The starting design was a nanobody (VHH) modelled against the bacterial addiction module antitoxin RelB.

Target sequence: MAVTFTVRYHSKVVADDIPALSPTWKERVRGAVESKLTLTPENYGKPLRQSLHGYRKLRVGDYRVVFRIERETVYVLAILHRSVVYKKAEERVKGKTF

Starting nanobody: QVQLQESGGGLVQAGGSLRLSCAASGSTFGILYMGWYRQAPGKEREQVAGIRSGGIANYADSVKGRFTISRDNDTVYLQMNSLKPEDTAVYYCAAEQPVGPWSDDLIRYWGQGTQVTVSS

In silico complex, binder last:
Amino acid sequence: MAVTFTVRYHSKVVADDIPALSPTWKERVRGAVESKLTLTPENYGKPLRQSLHGYRKLRVGDYRVVFRIERETVYVLAILHRSVVYKKAEERVKGKTF
Amino acid sequence: QVQLQESGGGLVQAGGSLRLSCAASGSTFGILYMGWYRQAPGKEREQVAGIRSGGIANYADSVKGRFTISRDNDTVYLQMNSLKPEDTAVYYCAAEQPVGPWSDDLIRYWGQGTQVTVSS
Repeated sequence: MAVTFTVRYHSKVVADDIPALSPTWKERVRGAVESKLTLTPENYGKPLRQSLHGYRKLRVGDYRVVFRIERETVYVLAILHRSVVYKKAEERVKGKTF
Repeated sequence: QVQLQESGGGLVQAGGSLRLSCAASGSTFGILYMGWYRQAPGKEREQVAGIRSGGIANYADSVKGRFTISRDNDTVYLQMNSLKPEDTAVYYCAAEQPVGPWSDDLIRYWGQGTQVTVSS
């Protein structure tokens, strides 16, 4: 029986990040999350350091998906343009958790 | 299932003020919009004010400059100043949540309503 990871999204990802994506980018990012992070998330994304230690960063074109893996769940902290993702993700990790 | 708990309604003289509040619970995907609607007897329910997660607010023309909506996480407030008899209505809290994280479709949930009565 194959292990499938559950993906959970930070409230600001659902309320702010995803609605701000164009329809084309929404489809591309959704595809990447659902194809890469639900099966073998540990094979994807570059580990982050400092305040984002424990998180990884998946590249999807100009966008970054910041996530961490805990047991069989992937927690998505941010889906943002590369130019702003680090700063905003840091703000989120210091605030309210999932 | 999102549940909304309203408070703050009542009877007030024209020119007076009231503050409504509404707390949401049970959200699965975060709440995109929260807002206030009102319905006077024999009239259609109309939007009064709304505010999104990012804090951007909108108002009906009839209340601009008198009412202020604000939001703290999943609690929304409506400060109502310079009240007029025409503001008399049942005020309903509303919250909108996406059907799923990637969906453009929203589900709207309603509170039970709170009566606001403005006497001359």

The nanobody reached its target mainly through CDR3. Its W102 hydrogen-bonded to the target's Y9 and nestled among that residue, I18, K26, V29, R30 and I79. Nearby, its P101 rested on target Y9, P98 met target V14, and D104 formed a salt bridge with target K26. From CDR1, L32 leaned against target A15. Numbering is sequential along each chain, rather than by an antibody scheme.

All structures and binding outcomes here are a computer model's predictions, not measurements. Each trial mutated the best nanobody so far, called the template, and was compared with it.

## Trial 1

With L32→I in CDR1 and W102→Q in CDR3, predicted affinity fell sharply, and the complex could not be modelled reliably. Glutamine can hydrogen-bond, but lacks the broad ring that lay between target Y9 and I18. That loss was the likelier cause, though the mutations were not separated.

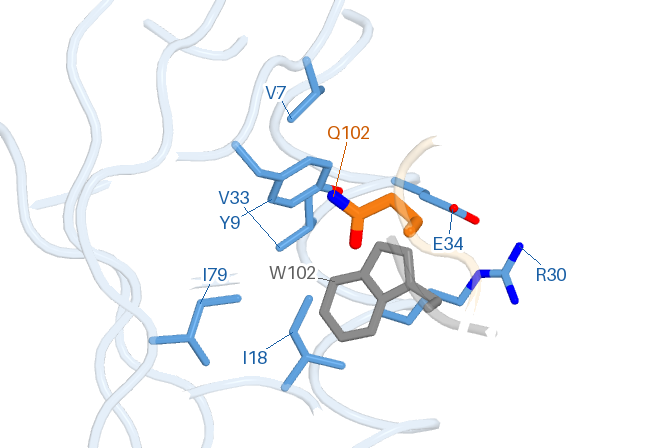
W102→Q laid onto the template's pose near target Y9, I18 and R30, with the old side chain gray, the new one orange and target residues blue. Dashes in these pictures mark polar contacts in a single prediction; only those that persist from model to model count as bonds in the text.

## Trial 2

The combination of F29→R, P98→Y and D104→S was predicted to bind worse, and its placement was uncertain. F29 had only grazed target V14, while P98 had rested against it. Serine also lacks the charge with which D104 paired with target K26.

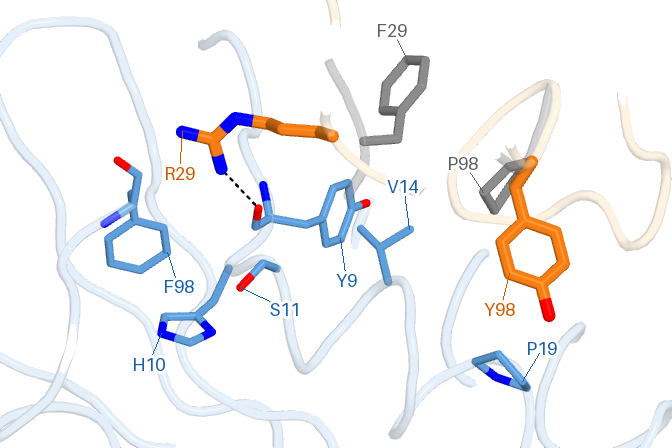
F29→R and P98→Y near target Y9, S11, V14 and F98.

## Trial 3

L32→N with P101→G was disfavored by the calculation. No dependable pose emerged, but both mutations removed nonpolar surface that had faced target A15 and Y9. Glycine may also have loosened CDR3 just before W102.

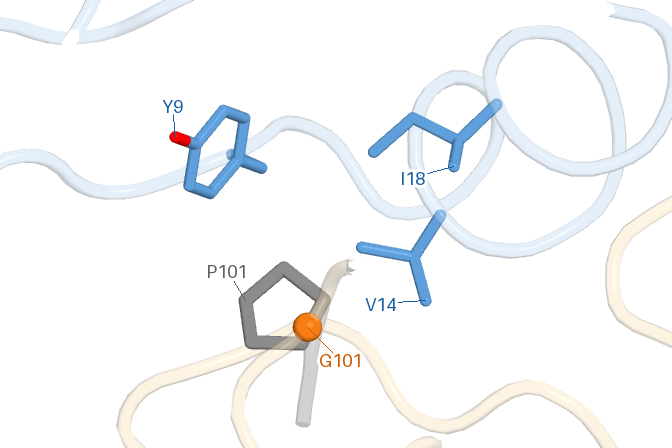
P101→G beside target Y9, V14 and I18.

## Trial 4

G54→H in CDR2 and Q97→R in CDR3 increased predicted affinity. Glycine had scarcely reached target D16, whereas the histidine ring lay against it. The nanobody's F29 also gained contact with target Y9, H10 and S11. Position 97 had no lasting target contact before or after, although an indirect contribution remained possible. Both mutations entered the template.

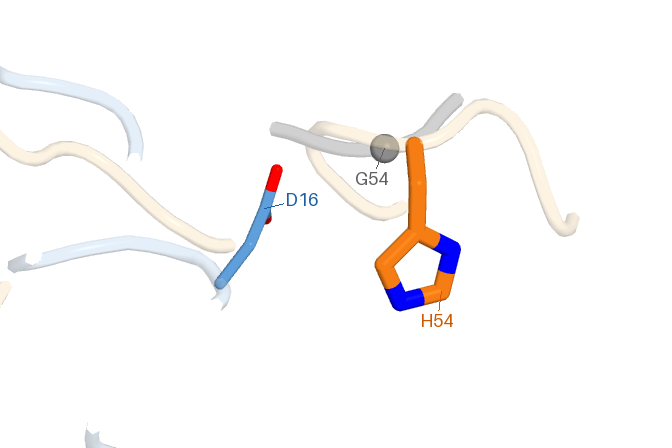
G54→H beside target D16.

## Trial 5

Predicted affinity decreased with I31→L and P101→A. Either residue at 31 merely brushed target A15. The template's P101 touched both Y9 and V14 on the target, but the smaller alanine kept only Y9. The hydrogen bond from the nanobody's G30 backbone to target S11 also disappeared, suggesting a disturbed fit in CDR1 as well.

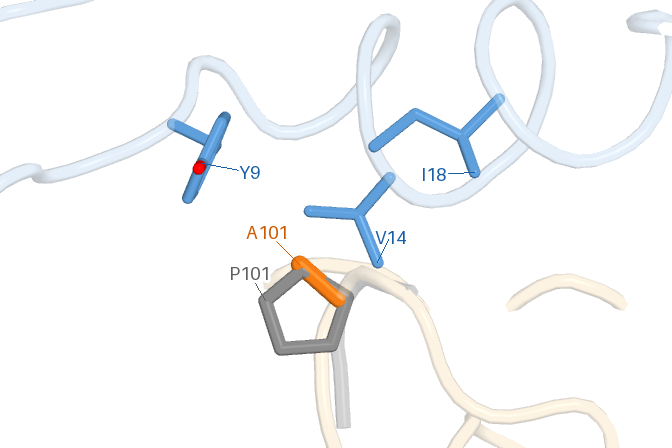
P101→A near target Y9, V14 and I18.

## Trial 6

F29→I together with S53→Q was expected to reduce affinity greatly, and the model found no convincing arrangement. A branched side chain may have been a poor substitute for the flat ring along target Y9, H10, S11 and V14. In CDR2, the longer glutamine may not have reproduced serine's hydrogen bond to target D16.

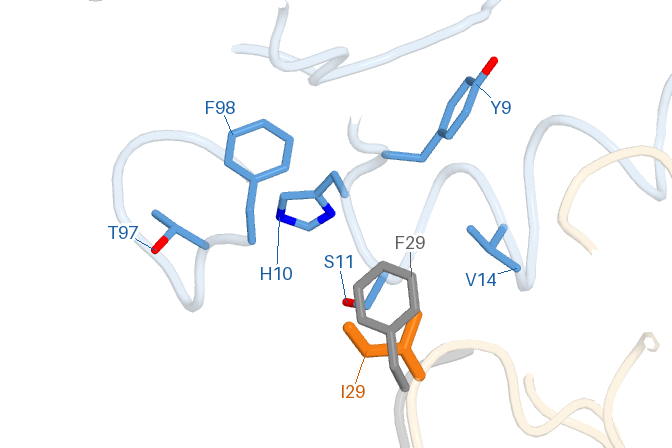
F29→I near target Y9, H10, S11 and V14.

## Trial 7

Pairing G30→E with P101→A brought a steep fall in predicted affinity. Unlike trial 5, which shared the alanine, it left the pose unresolved. G30's backbone had bonded to target S11, so there may have been little room there for a charged side chain.

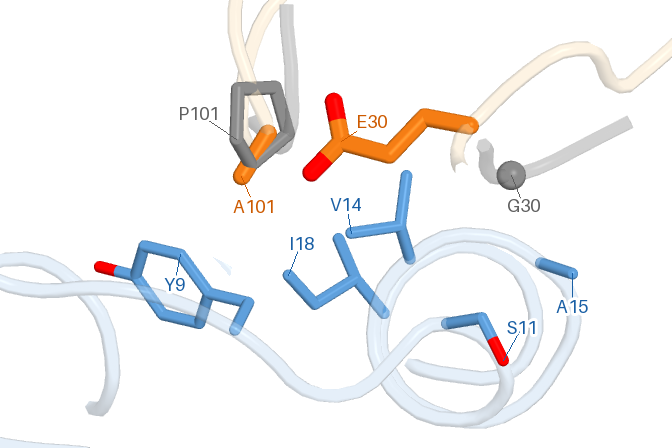
P101→A and G30→E near target Y9, S11, V14 and A15.

## Trial 8

W102→E and D104→Y, both in CDR3, were strongly disfavored by the calculation. No trustworthy complex was obtained. Glutamate put a charge where tryptophan had met the target's greasy I18, V29 and I79, and tyrosine could not form the salt bridge to target K26.

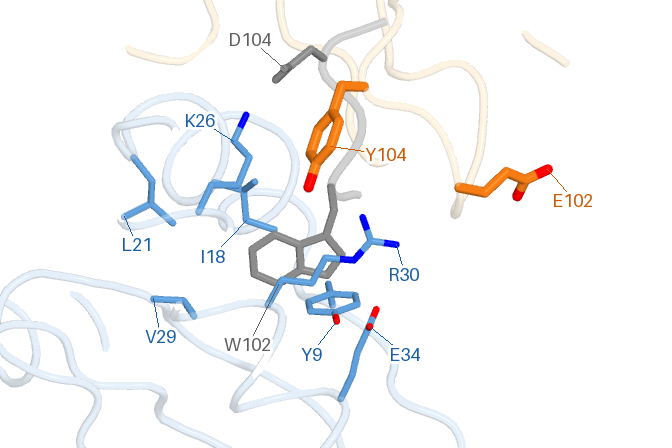
W102→E and D104→Y laid onto the template's pose near target Y9, I18, K26 and R30.

## Trial 9

A variant carrying L32→Q and W102→Y was predicted to bind much worse, with no well-defined placement. Tyrosine is aromatic, but smaller than tryptophan and with its hydrogen-bond donor elsewhere. Glutamine meanwhile brought a polar group to the methyl of target A15.

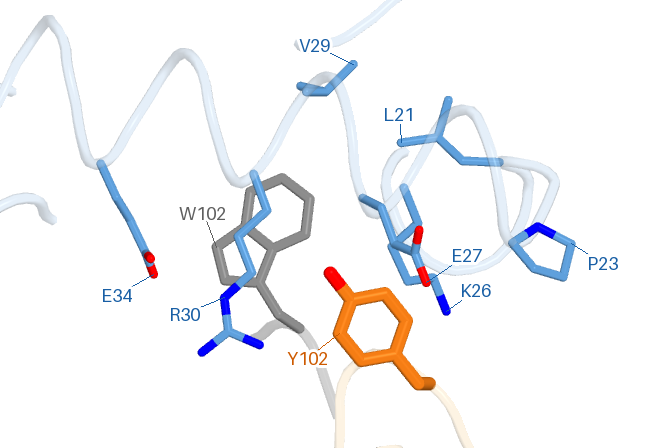
W102→Y laid onto the template's pose near target K26, V29 and R30.

## Trial 10

When H54→K accompanied W102→Y, predicted affinity dropped steeply and the pose was again uncertain. Lysine might in principle pair with target D16, where histidine had rested, but it did not rescue this variant. Similar results with different partners suggested that W102's site needed more than just an aromatic ring.

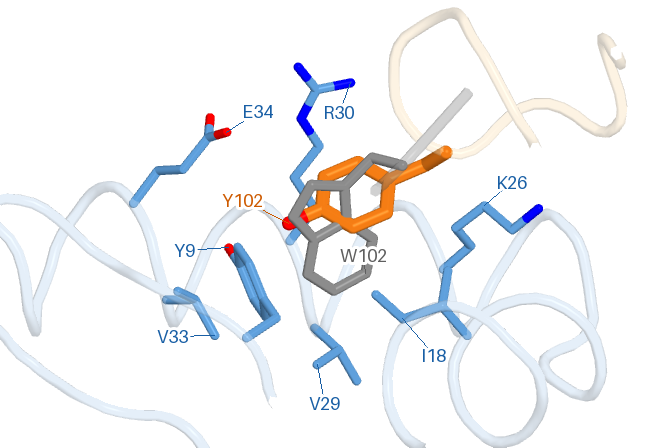
W102→Y laid onto the template's pose near target Y9, I18, K26 and V29.

## Trial 11

Predicted affinity rose with F29→Y and L32→A, both in CDR1. Tyrosine kept phenylalanine's contacts with target Y9, H10, S11 and V14, reached target F98, and hydrogen-bonded to the backbone of target Y9. Its added hydroxyl plausibly tethered a ring that already fitted. Alanine still touched target A15, so leucine's bulk was unnecessary for that contact. The pair was carried into the template.

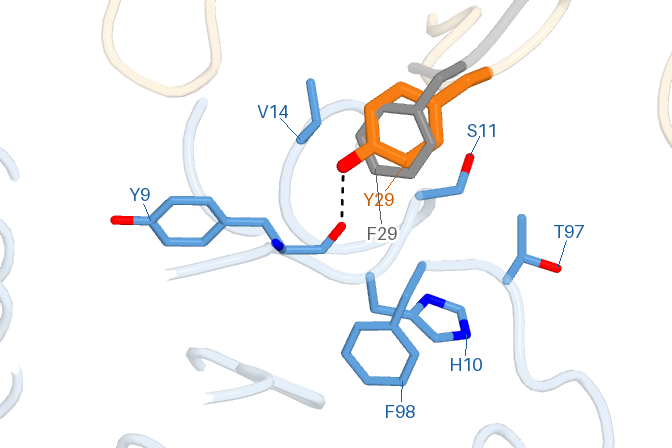
F29→Y among target Y9, H10, S11, V14 and F98.

## Trial 12

Y29→K with P101→D was expected to reduce affinity. Lysine retained a hydrogen bond to the target's Y9 backbone, but of the ring's other contacts it kept only target S11. Aspartate still met target Y9 and V14, now placing a charge against largely nonpolar surface. A new backbone hydrogen bond between the nanobody's S53 and target K12 apparently did not compensate.

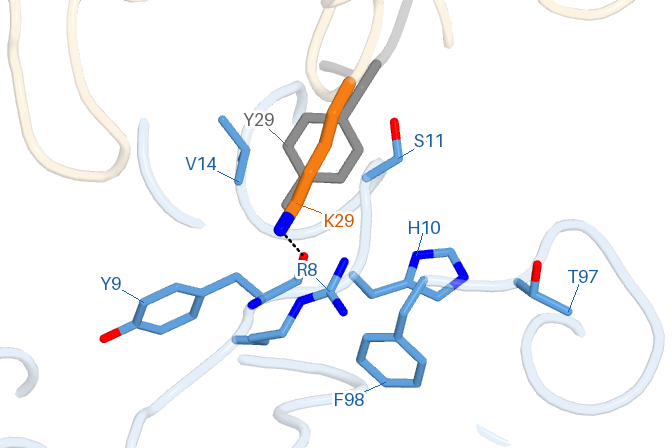
Y29→K near target Y9, S11, V14 and F98.

## Trial 13

The calculation disfavored S53→Y combined with D105→R and L106→T. Tyrosine gave up serine's hydrogen bond to target D16 and leaned on target K12 instead. Positions 105 and 106 in CDR3 stayed clear of the target, so contacts could not reveal their share.

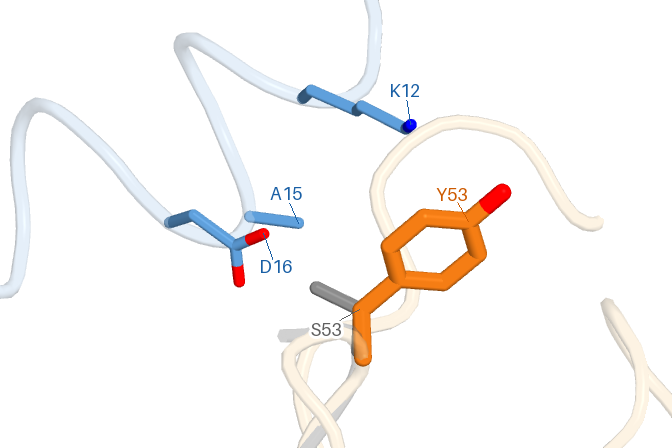
S53→Y near target K12, A15 and D16.

## Trial 14

Y29→F, S53→Y and D104→S together caused a large decrease in predicted affinity. Phenylalanine lost the bond to the target's Y9 backbone and the contact with its F98. Y53 touched target K12 and D16 without serine's hydrogen bond, and S104 no longer engaged target K26. The nanobody's G30 also released target S11. These polar losses probably added up.

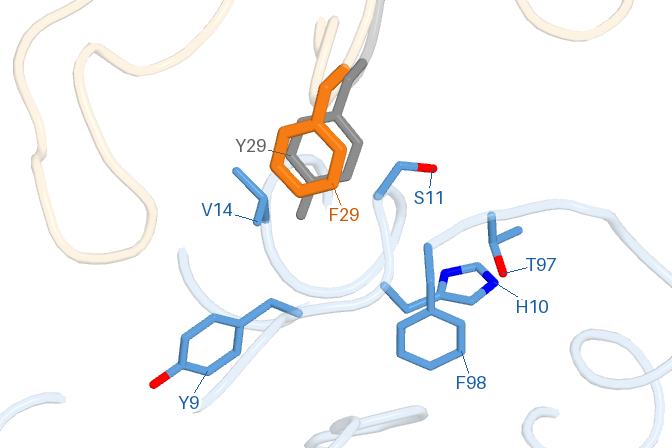
Y29→F near target Y9, S11, V14 and F98.

## Trial 15

With Y29→F, S53→Y and D105→G, the nanobody was predicted to bind far worse and could not be placed with confidence. D104 was retained this time, pointing toward the shared changes at the residues that had bonded to target Y9 and D16. Glycine may also have made CDR3 floppier.

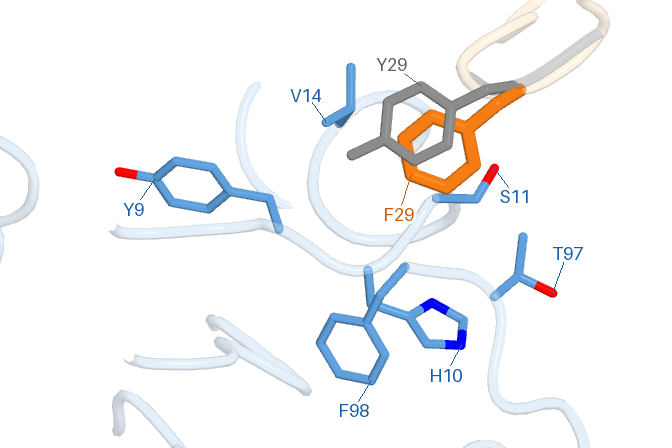
Y29→F laid onto the template's pose near target Y9, S11, V14 and F98.

## Trial 16

I31→L plus H54→Y lowered predicted affinity. Leucine skimmed target A15 as isoleucine had, and tyrosine lay against target D16 as histidine had. The nanobody's D74 even gained a salt bridge to target K96. The contacts did not explain the decline.

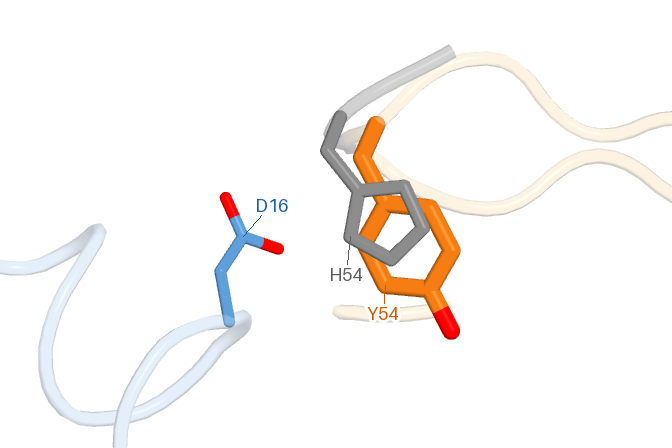
H54→Y beside target D16.

## Trial 17

Three CDR1 mutations, Y29→H, G30→A and A32→L, were expected to reduce affinity severely. The pose was unreliable, leaving only inference. Histidine has a shorter reach than the tyrosine that bonded to the target's Y9 backbone, and the other mutations added bulk near target S11 and A15.

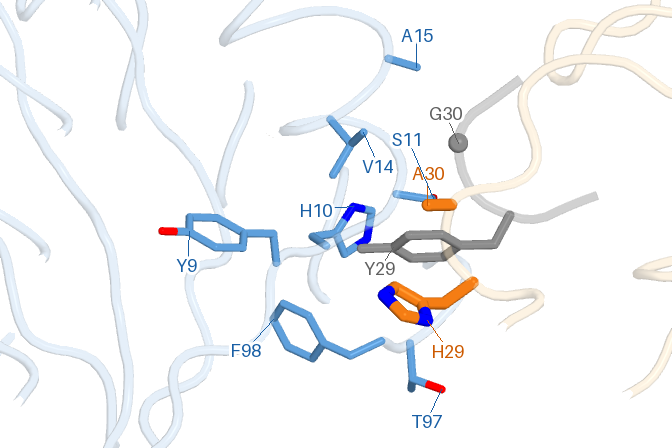
Y29→H and G30→A near target Y9, S11, V14 and A15.

## Trial 18

S53→Y, A57→T and G100→S were favored by the calculation. Tyrosine traded serine's hydrogen bond to target D16 for contact along the target's helical D16, P19 and A20, while the nanobody's H54 gained a backbone hydrogen bond to D16. Neither 57 in CDR2 nor 100 in CDR3 engaged the target steadily, before or after.

Y53 had also appeared in disfavored variants, where it faced target K12 whenever a pose was resolved. Its value therefore seemed to depend on context, with T57 or S100 perhaps helping it settle. All three mutations joined the template.

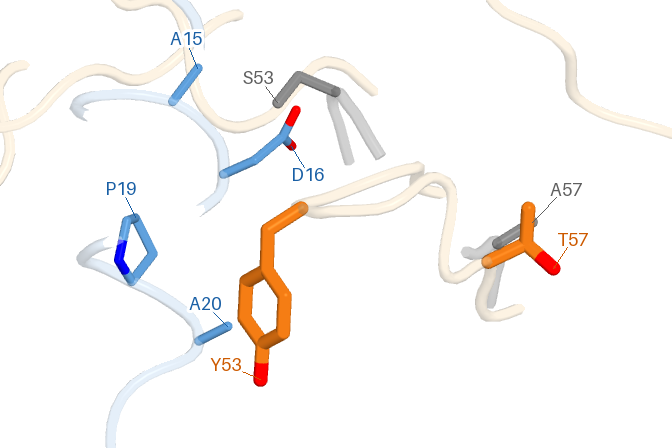
S53→Y and A57→T near target A15, D16, P19 and A20, with the old binder laid onto the new pose.

## Trial 19

A32→I with L106→V decreased predicted affinity. Isoleucine touched target A15 just as alanine had, adding bulk without a new partner, and position 106 remained away from the target. Crowding was possible, but the contacts showed no clear cause.

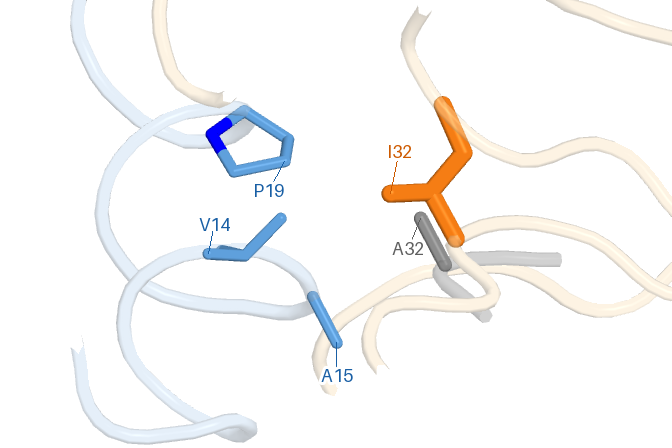
A32→I near target V14, A15 and P19.

## The resulting design

The best design came from trial 18. It carried F29→Y, L32→A, S53→Y, G54→H, A57→T, Q97→R and G100→S, had a confidently modelled interface, and was predicted to bind far better than the start.

Final nanobody: QVQLQESGGGLVQAGGSLRLSCAASGSTYGIAYMGWYRQAPGKEREQVAGIRYHGITNYADSVKGRFTISRDNDTVYLQMNSLKPEDTAVYYCAAERPVSPWSDDLIRYWGQGTQVTVSS

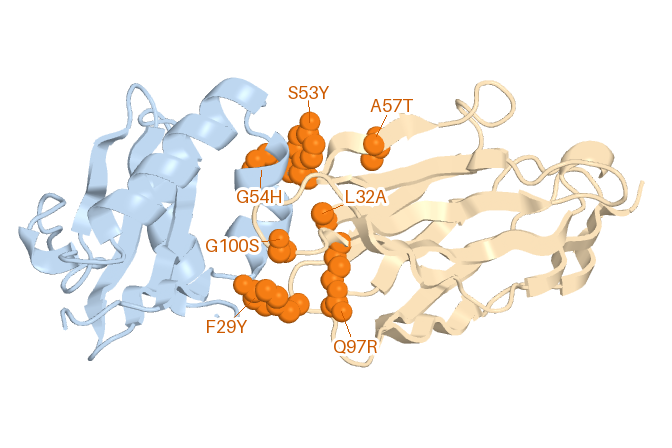
The whole final complex, with the target pale blue, the nanobody pale orange and side chains that differ from the start as orange spheres.

## What the predictions favor

The predictions favored aromatic residues on both sides of the interface around target Y9. In CDR3, that meant tryptophan at 102, bonding to Y9 and filling the site lined by target I18, K26, V29, R30 and I79. Proline at 101 covered target Y9 and V14, proline at 98 met V14, and aspartate at 104 paired with target K26. In CDR1, tyrosine at 29 supplied both a ring and a bond to the target's backbone, while glycine at 30 and alanine at 32 sat against target S11 and A15.

In CDR2, the calculation favored histidine at 54 beside target D16. It favored tyrosine at 53 only alongside T57 and S100, where the ring reached target P19 and A20.

Changes to avoid, by these predictions, were replacing W102 even with tyrosine, removing the prolines or D104's charge, exchanging Y29, and enlarging G30 or A32. Because mutations always came in groups, these preferences remain inferences about each position.